# Side-chain replacements in a minibinder against integration host factor subunit alpha

The starting design is a 94-residue helical minibinder that lays its second and third helices against the target, integration host factor subunit alpha.

Target sequence: MSEKTLTRMDLSEAVFREVGLSRNESAQLVETVLQHMSDALVRGETVKISSFGTFSVRDKTSRMGRNPKTGEEVPISPRRVLSFRPSHLMKDRVAERNAK

Starting binder: DSEYIKRFLANRDYFNKLWNGASDKEKKAYGAIYQLEILLFYLEYRREIREAKEKSEKAREEAEKLRKLTRNELRKMLKKLKELDEKEEKEKKQ

The predicted pose of the binder on its target:
């Protein structure tokens, strides 16, 4: 058996098969959902998808680090961190402990 | 109408109220979430029907009706979101 990585094309094909949108419409749907989720996260908004999980963004504040080569204190730039918290249902299905 | 059709239509009515009161920026996020919600609702319905192994003619008619409703709503939303993108592009050029 070969390992397989799902792609946008695979998702578009599933929409085409299951719902019956055209192939172009199915591809546009996948793109639109991903784009608008991305835009919301870039704005710092939370994206919650029921029974799947929640994407959130947290700010990391500046702090001081130390250059290991010179010993000088240098600022560590603030940055934003994207995180994903799977739903309990998703975690259970992946772990196969409570699948029924 | 079946319970699933009633739930679909109630969600559509709720979404339409949300949409009509939303700013253009909010509409983009709301529209994308709505598309995902109705996809997941339909796929959950299909899974449940498959597990129940129901094969009656009434069940087939319900499934096809819900499929068409789902497809039509997704197609309509794709058009609305495209129109919003075109509106934003036009406003930026002014």

On binder helix 2, K28 and A32 rest against target H36, while Q35, L36 and L43 meet target L29, I49 and E18, respectively. On helix 3, R67 and R71 hydrogen-bond to the target backbone at E18 and V19. Binder L74 and L78 cover the hydrophobic patch around target L21 and L29, and R75 forms a salt bridge with target E25.

Every structure and effect here comes from computed predictions, with nothing measured. Each step is compared with the baseline, meaning the best design so far.

## Step 1: R75H

My guess from the prediction is that R75H weakens binding. The arginine on helix 3 lies along target L21 and pairs with the charge of E25. Histidine, shorter and mostly neutral, manages only a hydrogen bond to E25, and binder R71 also loses its backbone bond to target V19. Reach and charge probably both matter, and R75 stays.

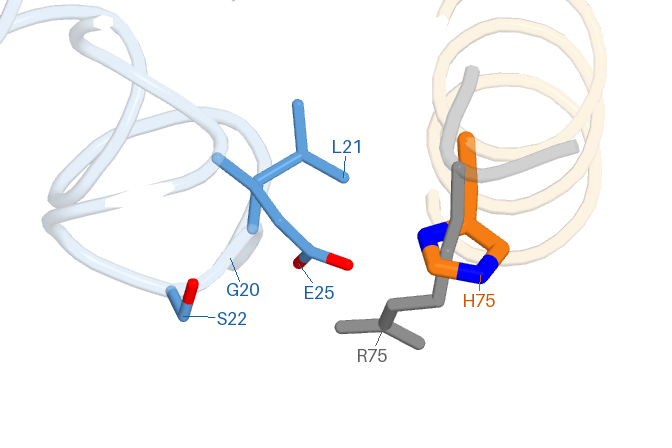
R75H near target L21 and E25, with the old side chain gray, the new one orange and target residues blue. Only one of the repeated predictions is pictured each time, with dashes for its possible hydrogen bonds; only those that persist from model to model count as bonds in the text.

## Step 2: R71F, L74R and L78F

The thing to know about R71F, L74R and L78F is that together they greatly weaken the predicted interaction. The variant has no reliable placement, so I cannot describe new contacts. A charge where binder L74 covers target L21 and L29 is a plausible culprit, but none of these helix 3 replacements is isolated.

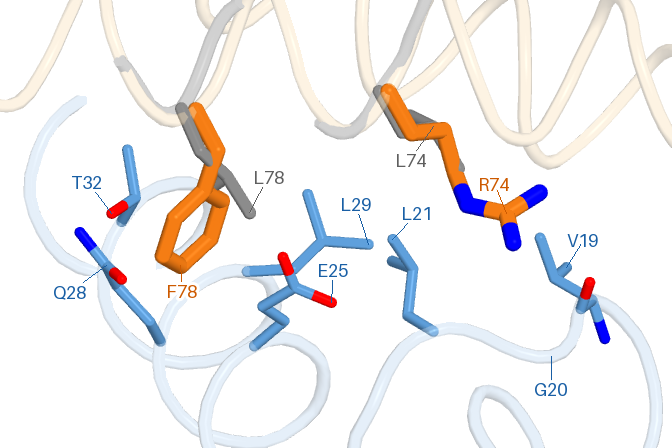
L78F and L74R, laid onto the earlier design's pose, beside target L21, E25, Q28 and L29.

## Step 3: A32N, R71W and L74I

When you put A32N, R71W and L74I into the binder, predicted affinity falls sharply. The original residues meet target H36, the V19 to L21 stretch and the L21/L29 patch, respectively. Their new shapes may fit poorly, but the modelled complex is too uncertain to show where the trouble lies.

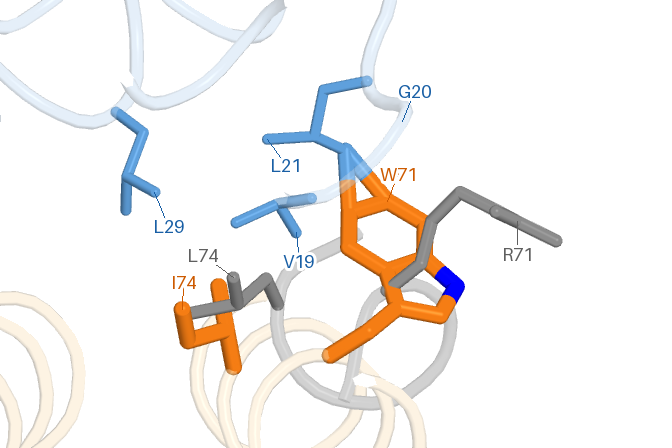
R71W and L74I with target V19, G20, L21 and L29.

## Step 4: K28S, Y42H and R71Y

With K28S, Y42H and R71Y on the binder, computed affinity roughly matches the baseline. S28 still touches target H36. Y71 keeps the packing against target G20 and L21 but gives up the bond to V19, while H42 gains one to the target's E18 backbone. Binder R67 shifts its bond from target E18 to V19. Gains and losses may cancel, and nothing is carried forward.

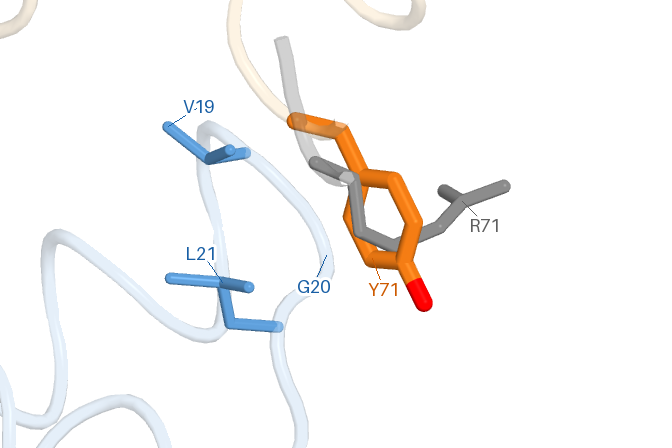
R71Y beside target V19, G20 and L21.

## Step 5: L78W

Swapped into the baseline, L78W impairs predicted binding. Leucine sits among E25, Q28 and L29 on a target helix, whereas tryptophan contacts Q28 and T32. I suspect the large ring cannot settle as close to the hydrophobic L29, so the extra bulk buys a poorer fit. The baseline keeps leucine.

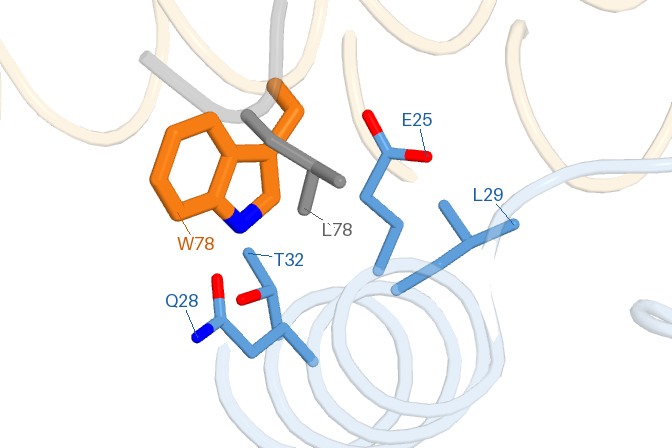
L78W with target E25, Q28, L29 and T32.

## Step 6: Y42W

Y42W seems to leave predicted affinity intact. The tyrosine on helix 2 only grazes target E18, and tryptophan adds a hydrogen bond to that residue's backbone. Such a bond may gain little if it merely displaces one to water. The replacement is not kept.

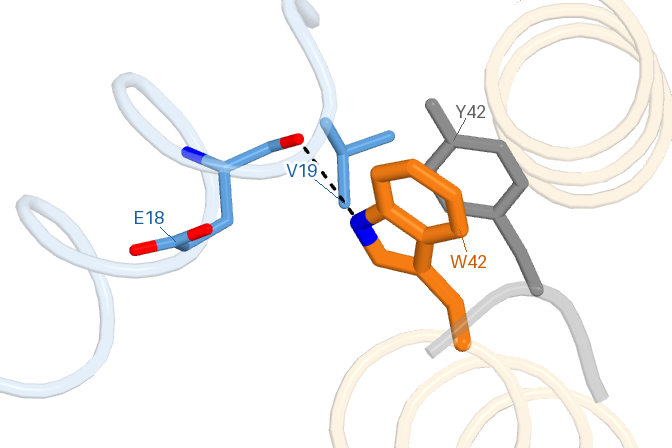
Y42W next to target E18 and V19.

## Step 7: K28Q, R71S and R75N

My guess is that K28Q, R71S and R75N together weaken binding, as the prediction has it. Q28 maintains contact with target H36, but the short S71 and N75 hardly reach the target. The bond from binder 71 to target V19 and the salt bridge to target E25 both vanish. That echoes step 1, though the cost cannot be divided among the replacements.

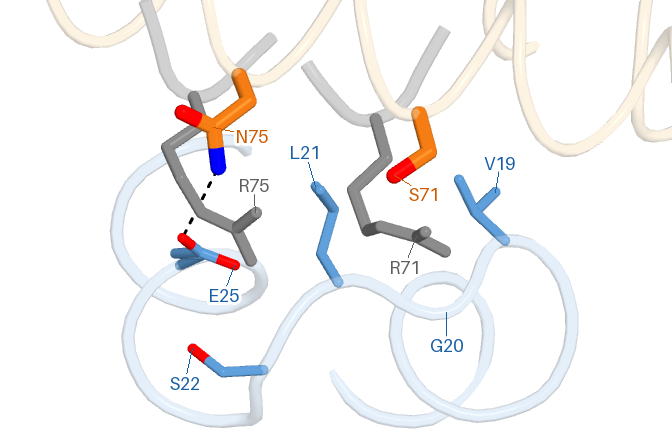
R71S and R75N with target V19, L21 and E25.

## Step 8: Q35I

The thing to know about Q35I is that it strengthens the modelled interaction. Glutamine on helix 2 leans on target L29, and isoleucine engages both L29 and V33. A branched hydrocarbon probably suits these nonpolar neighbours better than an amide that needs hydrogen-bond partners.

Elsewhere, binder L36 picks up target M37, and binder R46 and R67 gain backbone bonds to target E18 and V19. Binder A32 and L78 lose touch with target H36 and E25, respectively. Q35I joins the baseline.

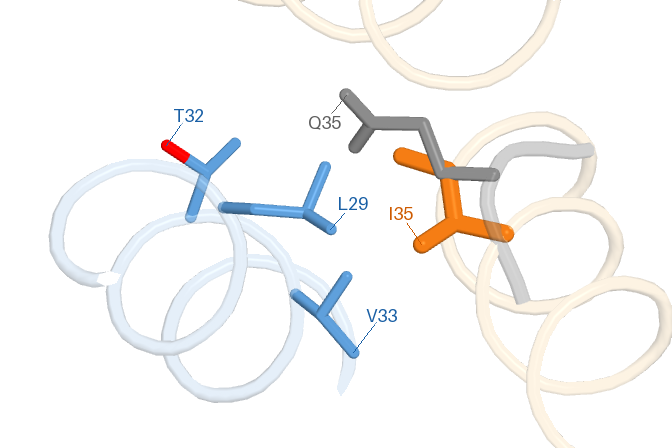
Q35I with target L29, T32 and V33.

## Step 9: R46S, R47L and R50L

When you put R46S, R47L and R50L into helix 2, expected affinity drops a long way. In this baseline, binder R46 and R50 both form salt bridges with target E18, which serine and leucine cannot do. R47L removes a positive charge close to target R93, but any relief is apparently outweighed by losing the pairing with E18. The arginines stay.

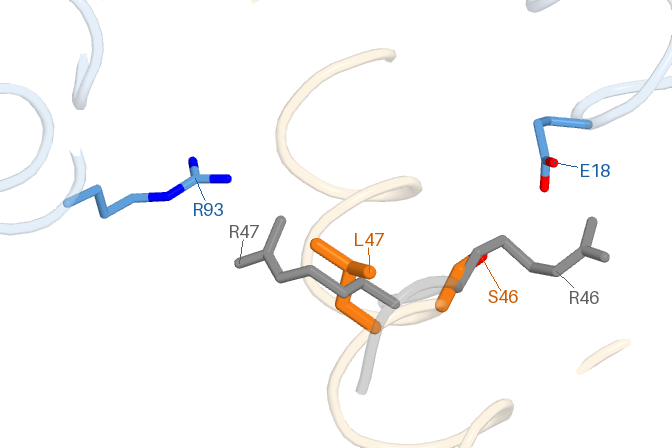
R46S and R47L with target E18 and R93.

## Step 10: R7K, L74M and L78M

With R7K, L74M and L78M on the binder, predicted affinity increases relative to the baseline. Position 7, on helix 1, has no lasting target contact either way. The methionines keep the leucines' partners: target V19, L21 and L29 for M74, and target Q28, L29 and T32 for M78.

Flexible methionine may fit that surface more comfortably, but the contacts do not explain the gain. Some even disappear, including binder L39 against target V15 and the bond from binder R46 to the target's E18 backbone. All three replacements are carried forward.

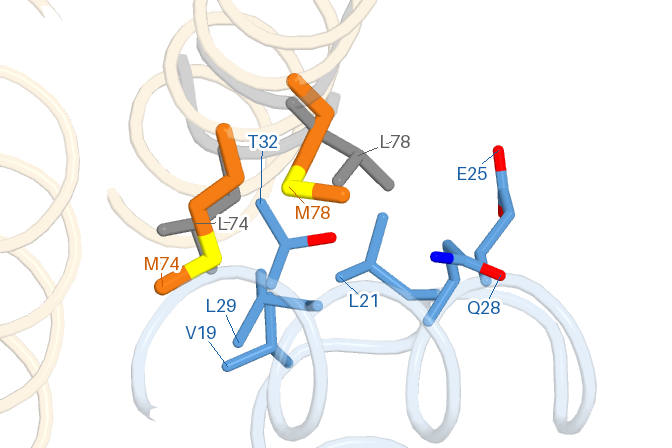
L78M and L74M with target V19, L21, Q28, L29 and T32.

## Step 11: L81I

Swapped into the baseline, L81I does not appreciably alter computed binding. Both isomers, late in helix 3, sit against target T32 and H36. Binder L40 gains contact with target F52 and binder D85 bonds to H36, while binder K25 loses its packing against target R43. The reshuffle brings no clear benefit, so the baseline stands.

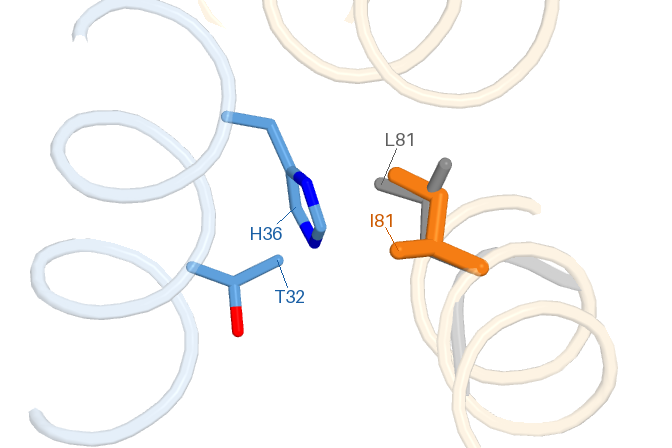
L81I beside target T32 and H36.

## Step 12: K82R

K82R seems to leave modelled affinity where it is. Neither side chain holds a persistent target contact from this helix 3 position, and both are positive, so the target presumably sees little difference. Lysine stays.

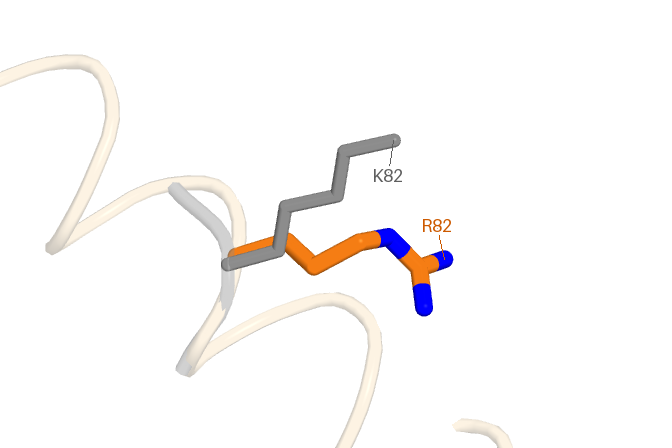
K82R, with no target residue close enough to be drawn.

## Step 13: K28L, L36T and L81I

Going by the prediction, my guess is that K28L, L36T and L81I together strengthen binding. L28 keeps the contact with target H36, offering the ring an uncharged surface. The smaller T36 retains target M37 and I49 but lets go of V33, and I81 now rests on target T32 without H36.

Binder L40 again reaches target F52, and binder D85 bonds to target H36. L81I alone produces those contacts without a gain, so I suspect K28L, L36T or the combination is responsible. All three enter the baseline.

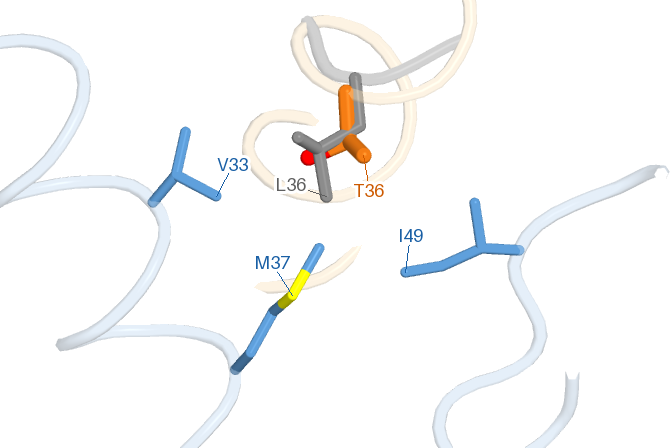
L36T with target V33, M37 and I49.

## Step 14: K25Q, E37S and D85E

The thing to know about K25Q, E37S and D85E is that they leave the predicted interaction about the same. Q25 replaces a like-charge encounter with target R43 by packing, and E85 adds packing to its hydrogen bond with target H36. However, S37 loses glutamate's bond to the target's S50 backbone and only brushes I49. These effects may offset each other, and the set is not adopted.

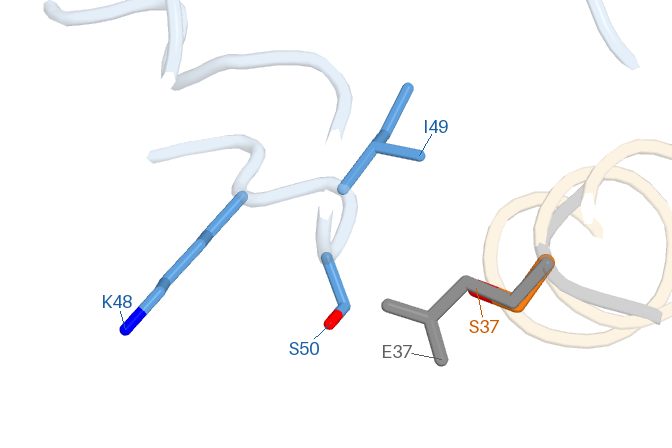
E37S near target K48, I49 and S50.

## Step 15: L28M, L40N and R67S

When you put L28M, L40N and R67S into the binder, computed affinity falls steeply. In the baseline, L28 meets target H36, L40 meets target F52, and R67 hydrogen-bonds along the target backbone from R17 to V19. Serine is probably too short for that job, and asparagine is a poor partner for a phenyl ring. With no dependable bound structure for the variant, either explanation remains an inference.

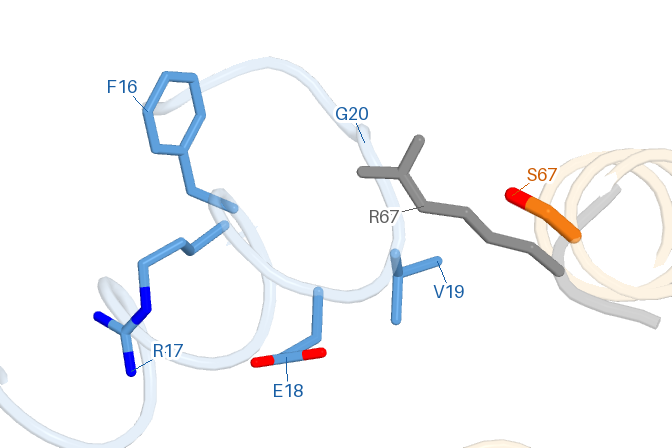
R67S with target R17, E18 and V19.

## Step 16: Y42K, R46K and R75Y

With Y42K, R46K and R75Y on the binder, predicted affinity decreases greatly relative to the baseline. Both lysines engage target E18 more closely than their predecessors, K42 through its backbone and K46 through a salt bridge. But Y75 keeps only target L21, losing the E25 salt bridge, and binder R67 loses its backbone bonds to target R17, E18 and V19. The new contacts apparently cannot make up for those losses.

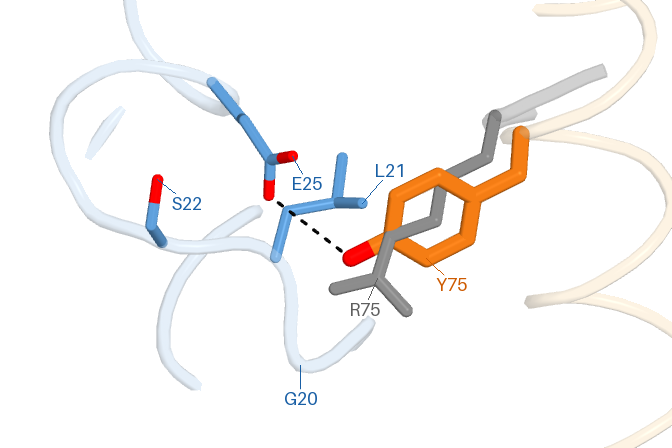
R75Y beside target L21 and E25.

## Step 17: D85Q

Swapped into the baseline, D85Q makes little difference to expected binding. Aspartate on helix 3 hydrogen-bonds to target H36, while glutamine simply lies against it. That suggests the bond is dispensable as long as some contact remains. The baseline keeps D85.

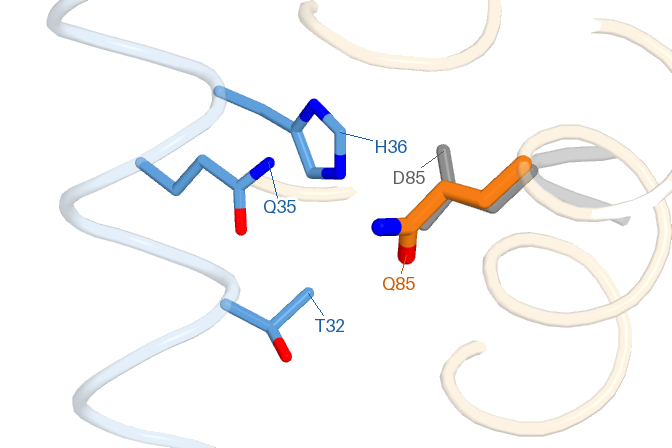
D85Q with target T32, Q35 and H36.

## The resulting design and what the target wants

The best design is the one from step 13, carrying R7K, K28L, Q35I, L36T, L74M, L78M and L81I. It is predicted to bind far better than the start, and its interface is modelled with confidence.

Final binder: DSEYIKKFLANRDYFNKLWNGASDKEKLAYGAIYITEILLFYLEYRREIREAKEKSEKAREEAEKLRKLTRNEMRKMMKKIKELDEKEEKEKKQ

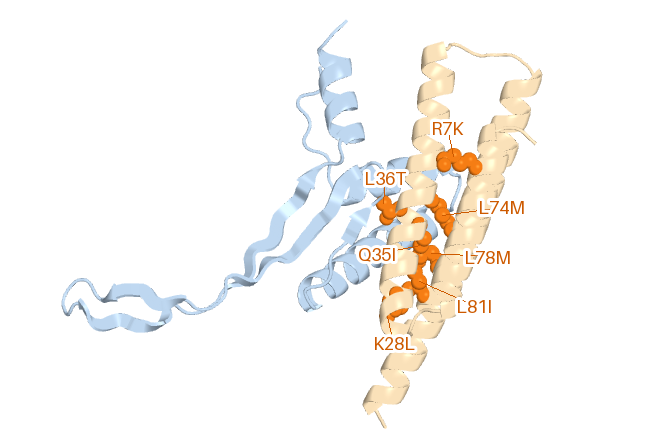
The whole final complex, with the target pale blue, the binder pale orange and side chains that differ from the start as orange spheres.

The predictions favor a nonpolar centre over target L21, L29 and V33. Isoleucine at binder 35 is the clearest lesson, since it helps on its own. Methionines at 74 and 78 belong to one favored set, and L28, T36 and I81 to another, so their individual worth is unknown. Tryptophan at 78 is disfavored, and I would be wary of a charge at 74 or a polar residue at 40, though both appear only in combinations.

Around that centre, the predictions favor long, positive side chains: binder R75 for target E25, R67 for the target backbone from R17 to V19, and helix 2 arginines such as R50 for target E18. Every variant that replaces one of these three fares worse, although only R75 is tested alone. Binder 42, 82 and 85 tolerate the single replacements tried, and 71 accepts tyrosine in one combination. An extra hydrogen bond does not reliably help, so the favored approach is to refine the hydrophobic fit while keeping those arginines in place.